# A nanobody on a VbhA antitoxin, swap by swap

Let's begin with the surface that the nanobody covered: several helices and neighbouring loops of an antitoxin VbhA family protein from Micrococcaceae. It offered a mixture of hydrophobic, polar and charged side chains.

Here is the target, possibly a single domain of the protein: MSTLKNKSGLTEAEVQSAVEFADAAQYLAGGCTSERARDLSREVLRGNMDADEAVEIRLAEILATGK

And here is the starting nanobody: QVQLQESGGGLVQAGGSLRLSCAASGSISSIRIMGWYRQAPGKQRELLASITSYGTPAYADSVKDRFTISRDNAKNTVYLQINSLKPEDTAVYYCNSITKVSRTLLAEYWGQGTQVTVSS

A model of the two together, with the target as the first chain:
Amino acid sequence: MSTLKNKSGLTEAEVQSAVEFADAAQYLAGGCTSERARDLSREVLRGNMDADEAVEIRLAEILATGK
Amino acid sequence: QVQLQESGGGLVQAGGSLRLSCAASGSISSIRIMGWYRQAPGKQRELLASITSYGTPAYADSVKDRFTISRDNAKNTVYLQINSLKPEDTAVYYCNSITKVSRTLLAEYWGQGTQVTVSS
Repeated sequence: MSTLKNKSGLTEAEVQSAVEFADAAQYLAGGCTSERARDLSREVLRGNMDADEAVEIRLAEILATGK
Repeated sequence: QVQLQESGGGLVQAGGSLRLSCAASGSISSIRIMGWYRQAPGKQRELLASITSYGTPAYADSVKDRFTISRDNAKNTVYLQINSLKPEDTAVYYCNSITKVSRTLLAEYWGQGTQVTVSS
């Protein structure tokens, strides 16, 4: 596991653990998220954007691609 | 967590109309975008319309003159009014949400779908 830290101060291992925890919680609630939403969440966790920016990116994507 | 339940589908003759409903429950204050999609047998799922938490709608070009998305915040429900229906509109219609589940996490949630069948 890399000890290098992202802009947020989290390592890649910590980013992966946060996404895996959220996936497990969503699965227990009877749902799952898309891989694209997971990718954007990783960028937010890395400190490369905030969550509101990630939502706007996702909106722009679904309007442009239909997906 | 968010749960989505579609309703309002059914069998309708060409030229008819239906209003589809998507009732949201759970952590609904975190929903940022709601969308309607459809998938016909053997085809890819396609976006029809979206609406933001601020009420801004957007439409696929193929349906923008026939379909209207709206929302009722008091009921936590988003609607898709589908008019002038054609047999090629036959599909399962799905509701979807994009949710900010925390300061750092996004999720997409899908409903189970409601069948729309348009007879000629």

Every structure and outcome you'll hear about was computed, not measured. Residues are numbered sequentially along each chain, with no antibody numbering scheme. Each variant was made from the best design so far, the working design, and compared with it.

## 1. A58Y

We started in the binder's CDR2, where Ala58 rested on the target's Leu63. The A58Y variant was predicted to associate about as readily as the working design. Tyrosine kept Leu63 and reached Leu59, so a ring fitted here, but to no evident benefit. Alanine stayed.

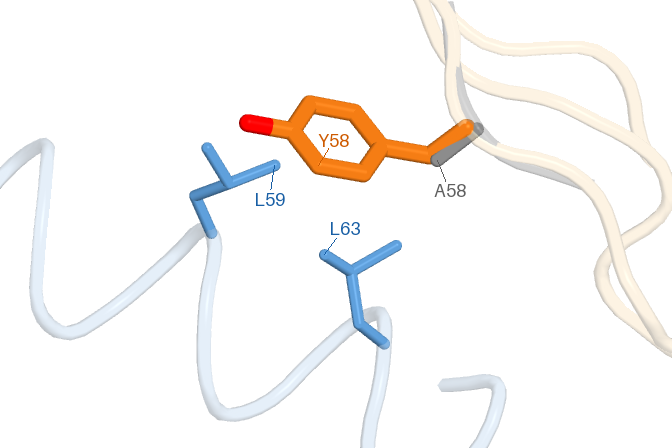
A58Y beside Leu59 and Leu63, with the old side chain gray, the new one orange and target residues blue. Only one of the repeated predictions is pictured each time, with dashes for its possible hydrogen bonds; a bond that most other predictions lack is treated as absent in the text.

## 2. L106Y

Leu106, in CDR3, nestled among the target's Leu40, Ala51, Ala54 and Val55, and its backbone hydrogen-bonded to Ser41. L106Y was likely a setback for binding. No reliable pose emerged for the variant. I'd infer that this hydrophobic hollow suited leucine better than a longer, rigid ring with a polar tip, and leucine remained.

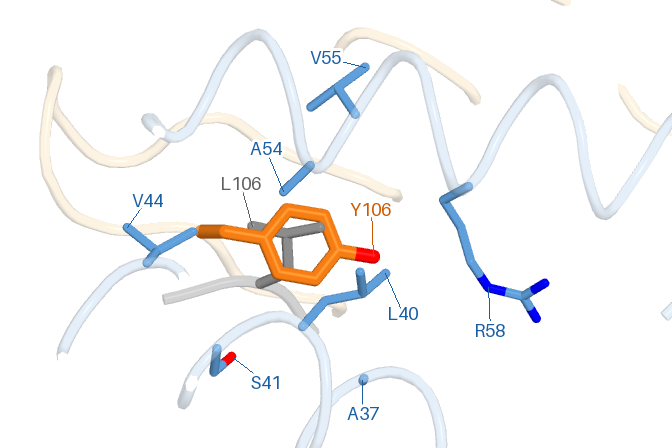
L106Y among the target's Leu40, Ser41, Ala54 and Val55.

## 3. K100W

Lys100, also in CDR3, lay against the target's Ala51 and formed a salt bridge with Asp52. K100W came back as probably neutral for predicted affinity. Tryptophan gave up the bridge and spread over Ser41, Val44, Ala51, Ala54 and Val55, while neighbouring contacts rearranged. The broader packing may have paid for the lost charge pair, but no more, so we kept lysine.

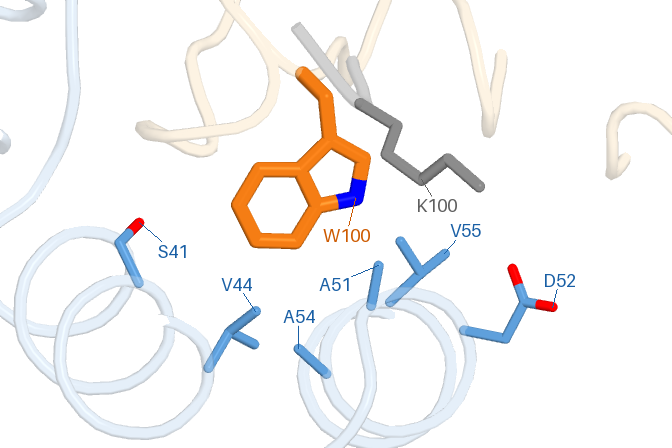
K100W with the target's Ser41, Val44, Ala51, Asp52, Ala54 and Val55.

## 4. Y109L

At the end of CDR3, Tyr109 only grazed the target's Gln26. With Y109L, the predicted strength of binding grew. Leucine merely brushed Gln26, Cys32 and Thr33, and the binder's Leu47 and Ala58 lost their hold on the target's Leu63, so the contacts don't explain the gain. Y109L entered the working design.

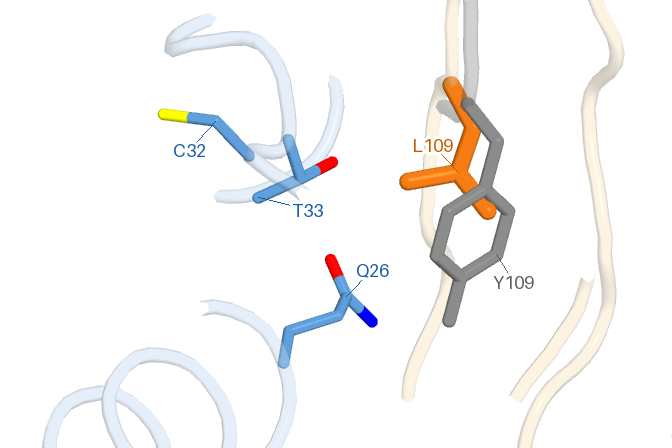
Y109L near the target's Gln26, Cys32 and Thr33.

## 5. K100H

K100H took us back to the lysine that touched the target's Ala51 and paired with Asp52. This variant was predicted to associate far less readily, and it could not be placed on the target with confidence. Histidine is short and mostly uncharged at neutral pH, so it plausibly supplied neither lysine's salt bridge nor tryptophan's broad packing. Lysine stayed.

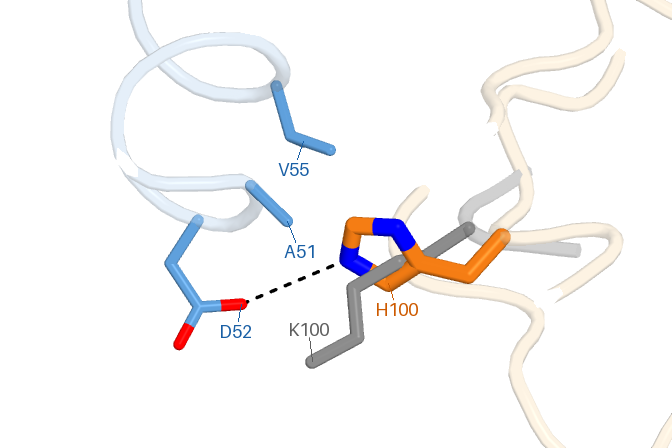
K100H beside the target's Ala51, Asp52 and Val55.

## 6. A107Y

Ala107 of CDR3 sat in light contact with the target's Gln26, Thr33 and Ala37. A107Y was likely a major setback, leaving the complex without a dependable pose. Light contact need not mean spare room: the methyl group may have faced a gap too narrow for a ring. We kept alanine.

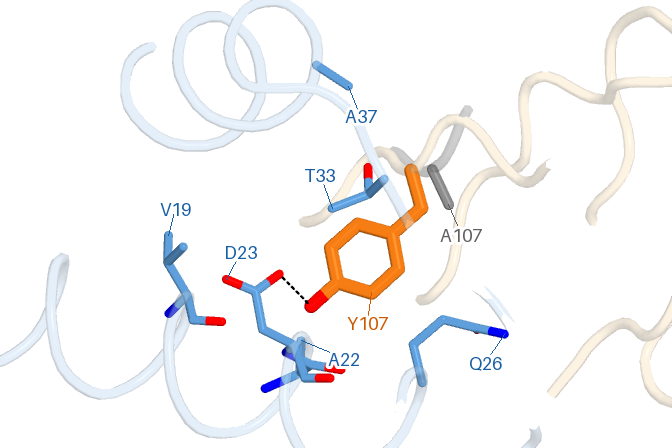
A107Y with the target's Ala22, Asp23, Gln26, Thr33 and Ala37.

## 7. S102A

Ser102, in CDR3, only skimmed the target's Ala51. S102A was flagged as a possible loss of affinity in the prediction. Alanine made no lasting contact, and the binder's Thr104 and Leu106 let go of the target's Leu45 and Ala51, respectively. Perhaps the serine hydroxyl had helped hold the loop in shape. Serine remained.

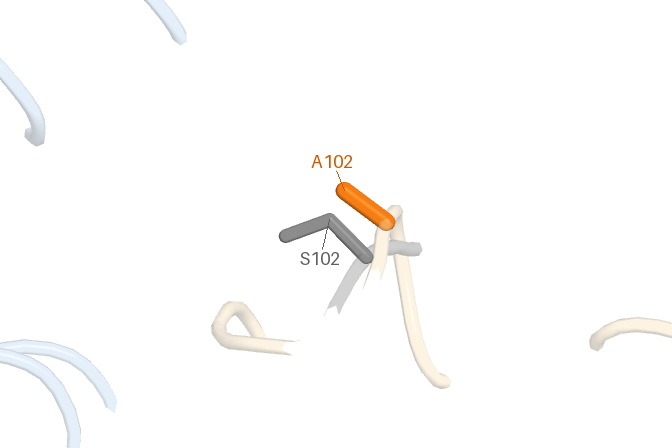
S102A, with no target residue close enough to be drawn.

## 8. E108F

Now consider Glu108 in CDR3. Its backbone hydrogen-bonded to the target's Thr33, and it also touched and hydrogen-bonded to Ser34 and made a salt bridge with Arg58. For the E108F variant, predicted binding strength shrank sharply, and no trustworthy pose was found. Phenylalanine has neither charge nor side-chain hydrogen-bonding groups, which probably left this polar site unsatisfied. Glutamate stayed.

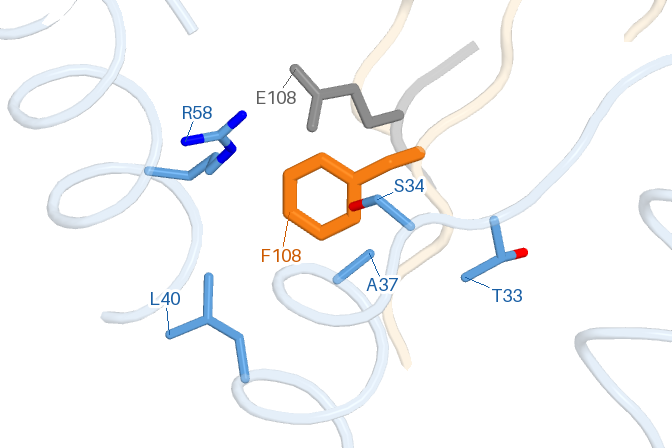
E108F facing the target's Thr33, Ser34, Ala37 and Arg58.

## 9. L105I

Leu105 of CDR3 leaned on the target's Ala22. The L105I variant was predicted to associate far more readily than the working design. Isoleucine leaned on the same alanine, so the contacts offer no explanation. Branching closer to the backbone might have steadied the loop or improved the fit, but that is my guess. L105I was carried forward alongside Y109L.

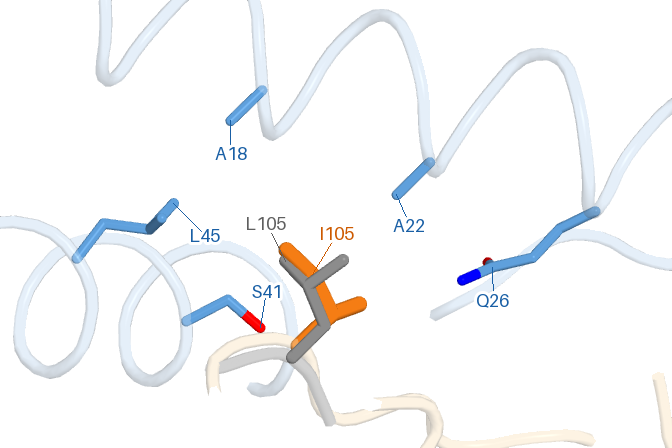
L105I near the target's Ala18, Ala22, Gln26, Ser41 and Leu45.

## 10. A107T

A107T put threonine in place of the alanine that brushed the target's Gln26, Thr33 and Ala37. It was likely a large step backward for binding. Threonine did press on Thr33, and the binder's Gln1 and Leu109 picked up the target's Ala25 and Gln26, but Leu106 lost its partner Ala51. As with tyrosine, extra bulk may have pushed the loop out of its seat. Alanine remained.

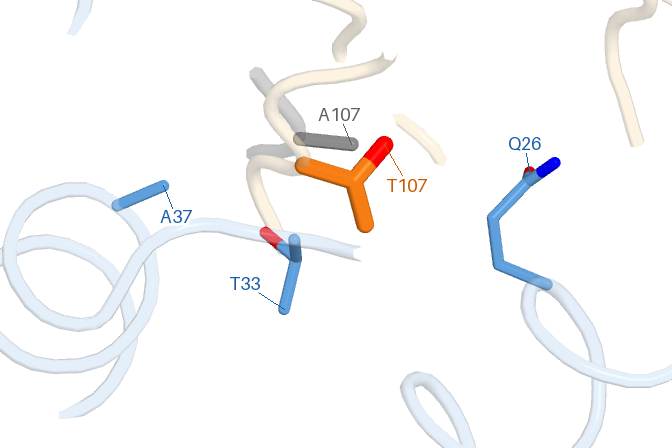
A107T beside the target's Gln26, Thr33 and Ala37.

## 11. E108K

E108K reversed the charge of the glutamate that bonded to the target's Thr33, Ser34 and Arg58. The prediction flagged a possible steep loss of affinity, and the variant's placement was uncertain. Lysine would have brought a positive charge up to Arg58, presumably turning attraction into repulsion. We kept glutamate.

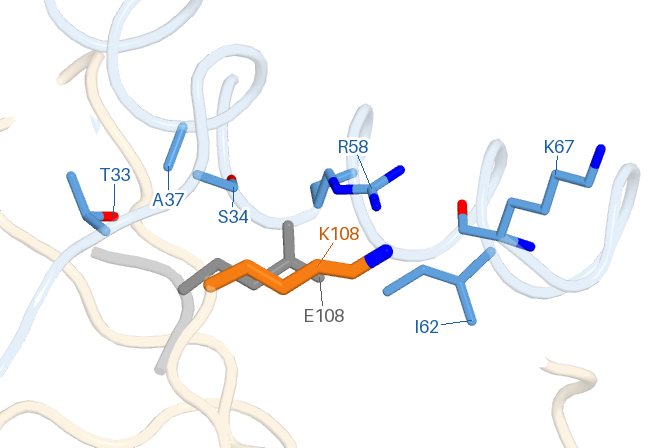
E108K laid onto the earlier design's pose, near the target's Thr33, Ser34 and Arg58.

## 12. T104P

Thr104 in CDR3 lay across the target's Val44 and Leu45. With T104P, the modelled strength of binding fell a long way. Proline held no consistent contact, while the binder's Ile33 lost the target's Val55 and Leu106 lost Ala51. Because proline restricts the backbone and removes its amide hydrogen, it may have distorted the loop. Threonine stayed.

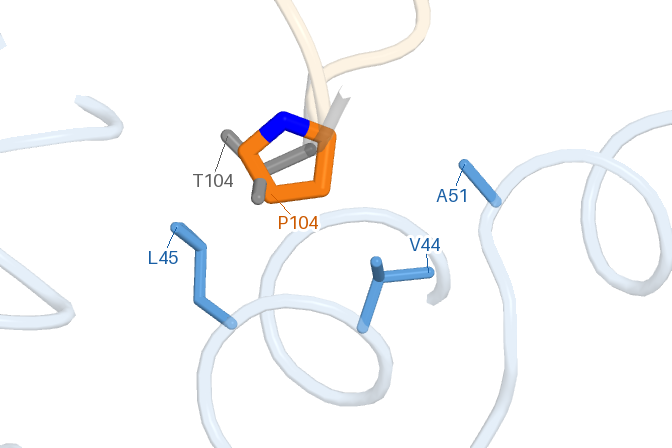
T104P near the target's Val44, Leu45 and Ala51.

## 13. A107Y

A107Y came up again, now with Ile105 in the binder, and Ala107 still lightly touching the target's Gln26, Thr33 and Ala37. The variant was predicted to associate much less readily, once more without a credible pose. The nearby isoleucine had apparently opened no room for a ring, and alanine remained.

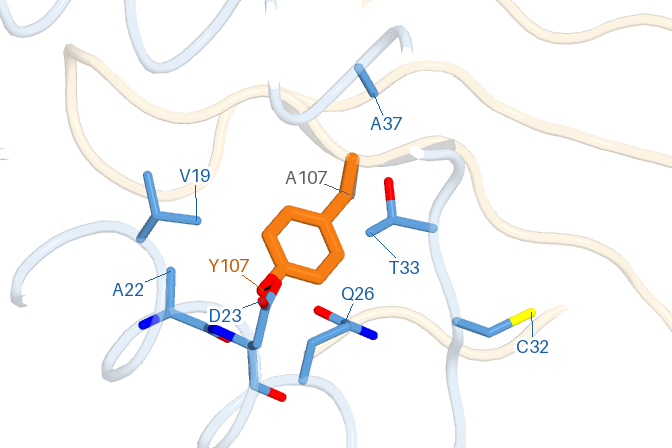
A107Y among the target's Ala22, Asp23, Gln26, Cys32, Thr33 and Ala37.

## 14. I98F

Near the start of CDR3, Ile98 rested against the target's Arg58 and Ile62. I98F was likely an improvement in binding. Phenylalanine kept Arg58, left Ile62 and reached Ala37, Leu40 and Val55, suggesting that it filled hydrophobic space beyond isoleucine's reach.

The surroundings shifted too. The binder's Ile33 and Thr52 gained the target's Ile62 and Leu59, and its Gln3 hydrogen-bonded to the backbone of Ala29, although Leu106 gave up Ala51 and Val55. I98F joined the working design.

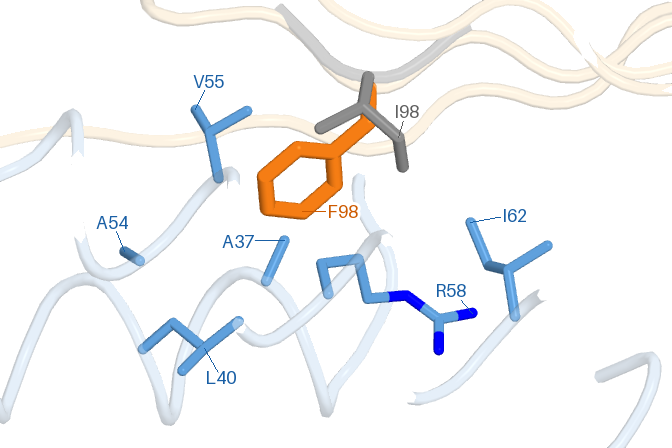
I98F among the target's Ala37, Leu40, Val55, Arg58 and Ile62.

## 15. E108D

By now Glu108 had a backbone-to-backbone hydrogen bond with the target's Ser34, besides its earlier links to Thr33, Ser34 and Arg58. E108D, which shortened it by one carbon, was flagged for a possible large drop in predicted affinity. Aspartate still hydrogen-bonded to Ser34, but the Arg58 bridge and Thr33 bond disappeared, as did binder contacts with the target's Gln26 and Ala29. Negative charge seemed to need glutamate's reach, so glutamate stayed.

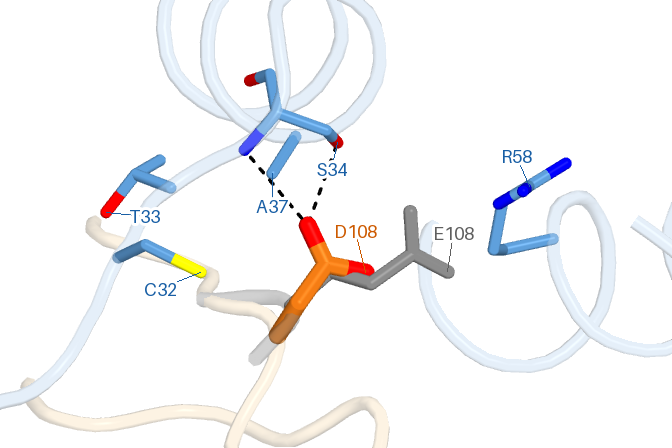
E108D with the target's Thr33, Ser34, Ala37 and Arg58.

## 16. F98T

F98T replaced the ring that lay against the target's Ala37, Leu40, Val55 and Arg58. For this variant, the computed strength of binding shrank. Threonine scarcely reached Arg58 and Ile62. The binder's Leu106 recovered Ala51 and Val55 but stopped packing against Ser41. A small polar side chain probably left the hydrophobic space underfilled, and we kept phenylalanine.

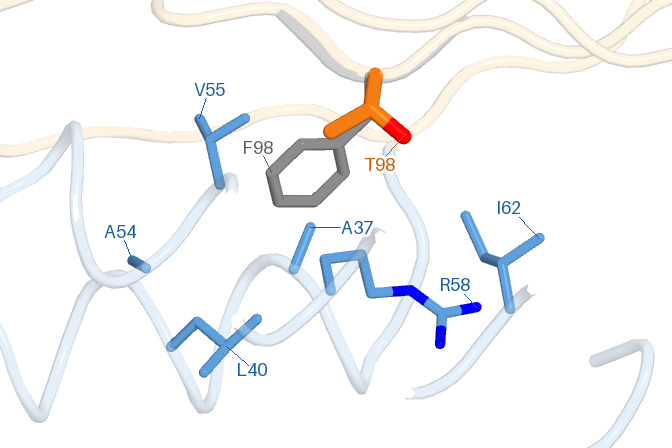
F98T among the target's Ala37, Leu40, Val55, Arg58 and Ile62.

## What this target wants from a binder

The best design carried I98F+L105I+Y109L. It had a confidently modelled interface and was predicted to bind far better than the starting nanobody.

Here is its sequence: QVQLQESGGGLVQAGGSLRLSCAASGSISSIRIMGWYRQAPGKQRELLASITSYGTPAYADSVKDRFTISRDNAKNTVYLQINSLKPEDTAVYYCNSFTKVSRTILAELWGQGTQVTVSS

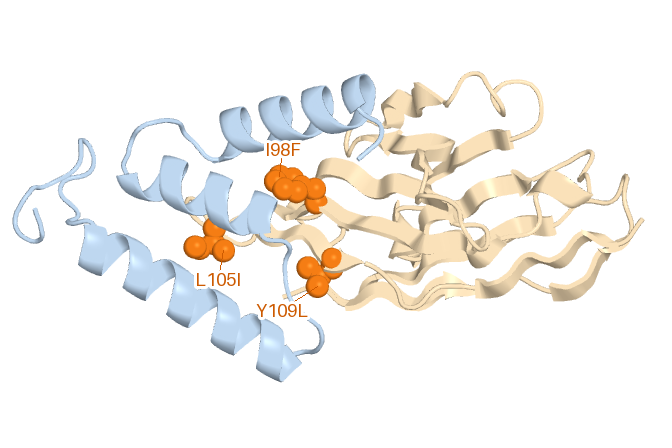
The final complex, with the target pale blue, the binder pale orange and the side chains changed by I98F+L105I+Y109L as orange spheres.

So what did the predictions favor? CDR3 carried most of the interface, supported by Arg32 and Ile33 of CDR1 around the target's Val55, and by the binder's N-terminus near Gln26 and Ala29. The preferred hydrophobic shapes were specific: phenylalanine at 98 against the target's Leu40, Val55 and Arg58, leucine at 106 against Leu40 and Ala54, and isoleucine at 105 on Ala22. Leucine also beat tyrosine at 109, for unclear reasons.

Among charges, the predictions favored glutamate at 108, long enough to reach the target's Arg58 while bonding to Ser34. Position 100 accepted either lysine paired with the target's Asp52 or a broadly packing tryptophan.

They argued against anything larger than alanine at 107, tyrosine at 106, histidine at 100, threonine at 98, and shortening, neutralising or reversing Glu108. They also favored leaving Ser102 and Thr104 in place, perhaps because the loop's shape mattered as much as the contacts it made.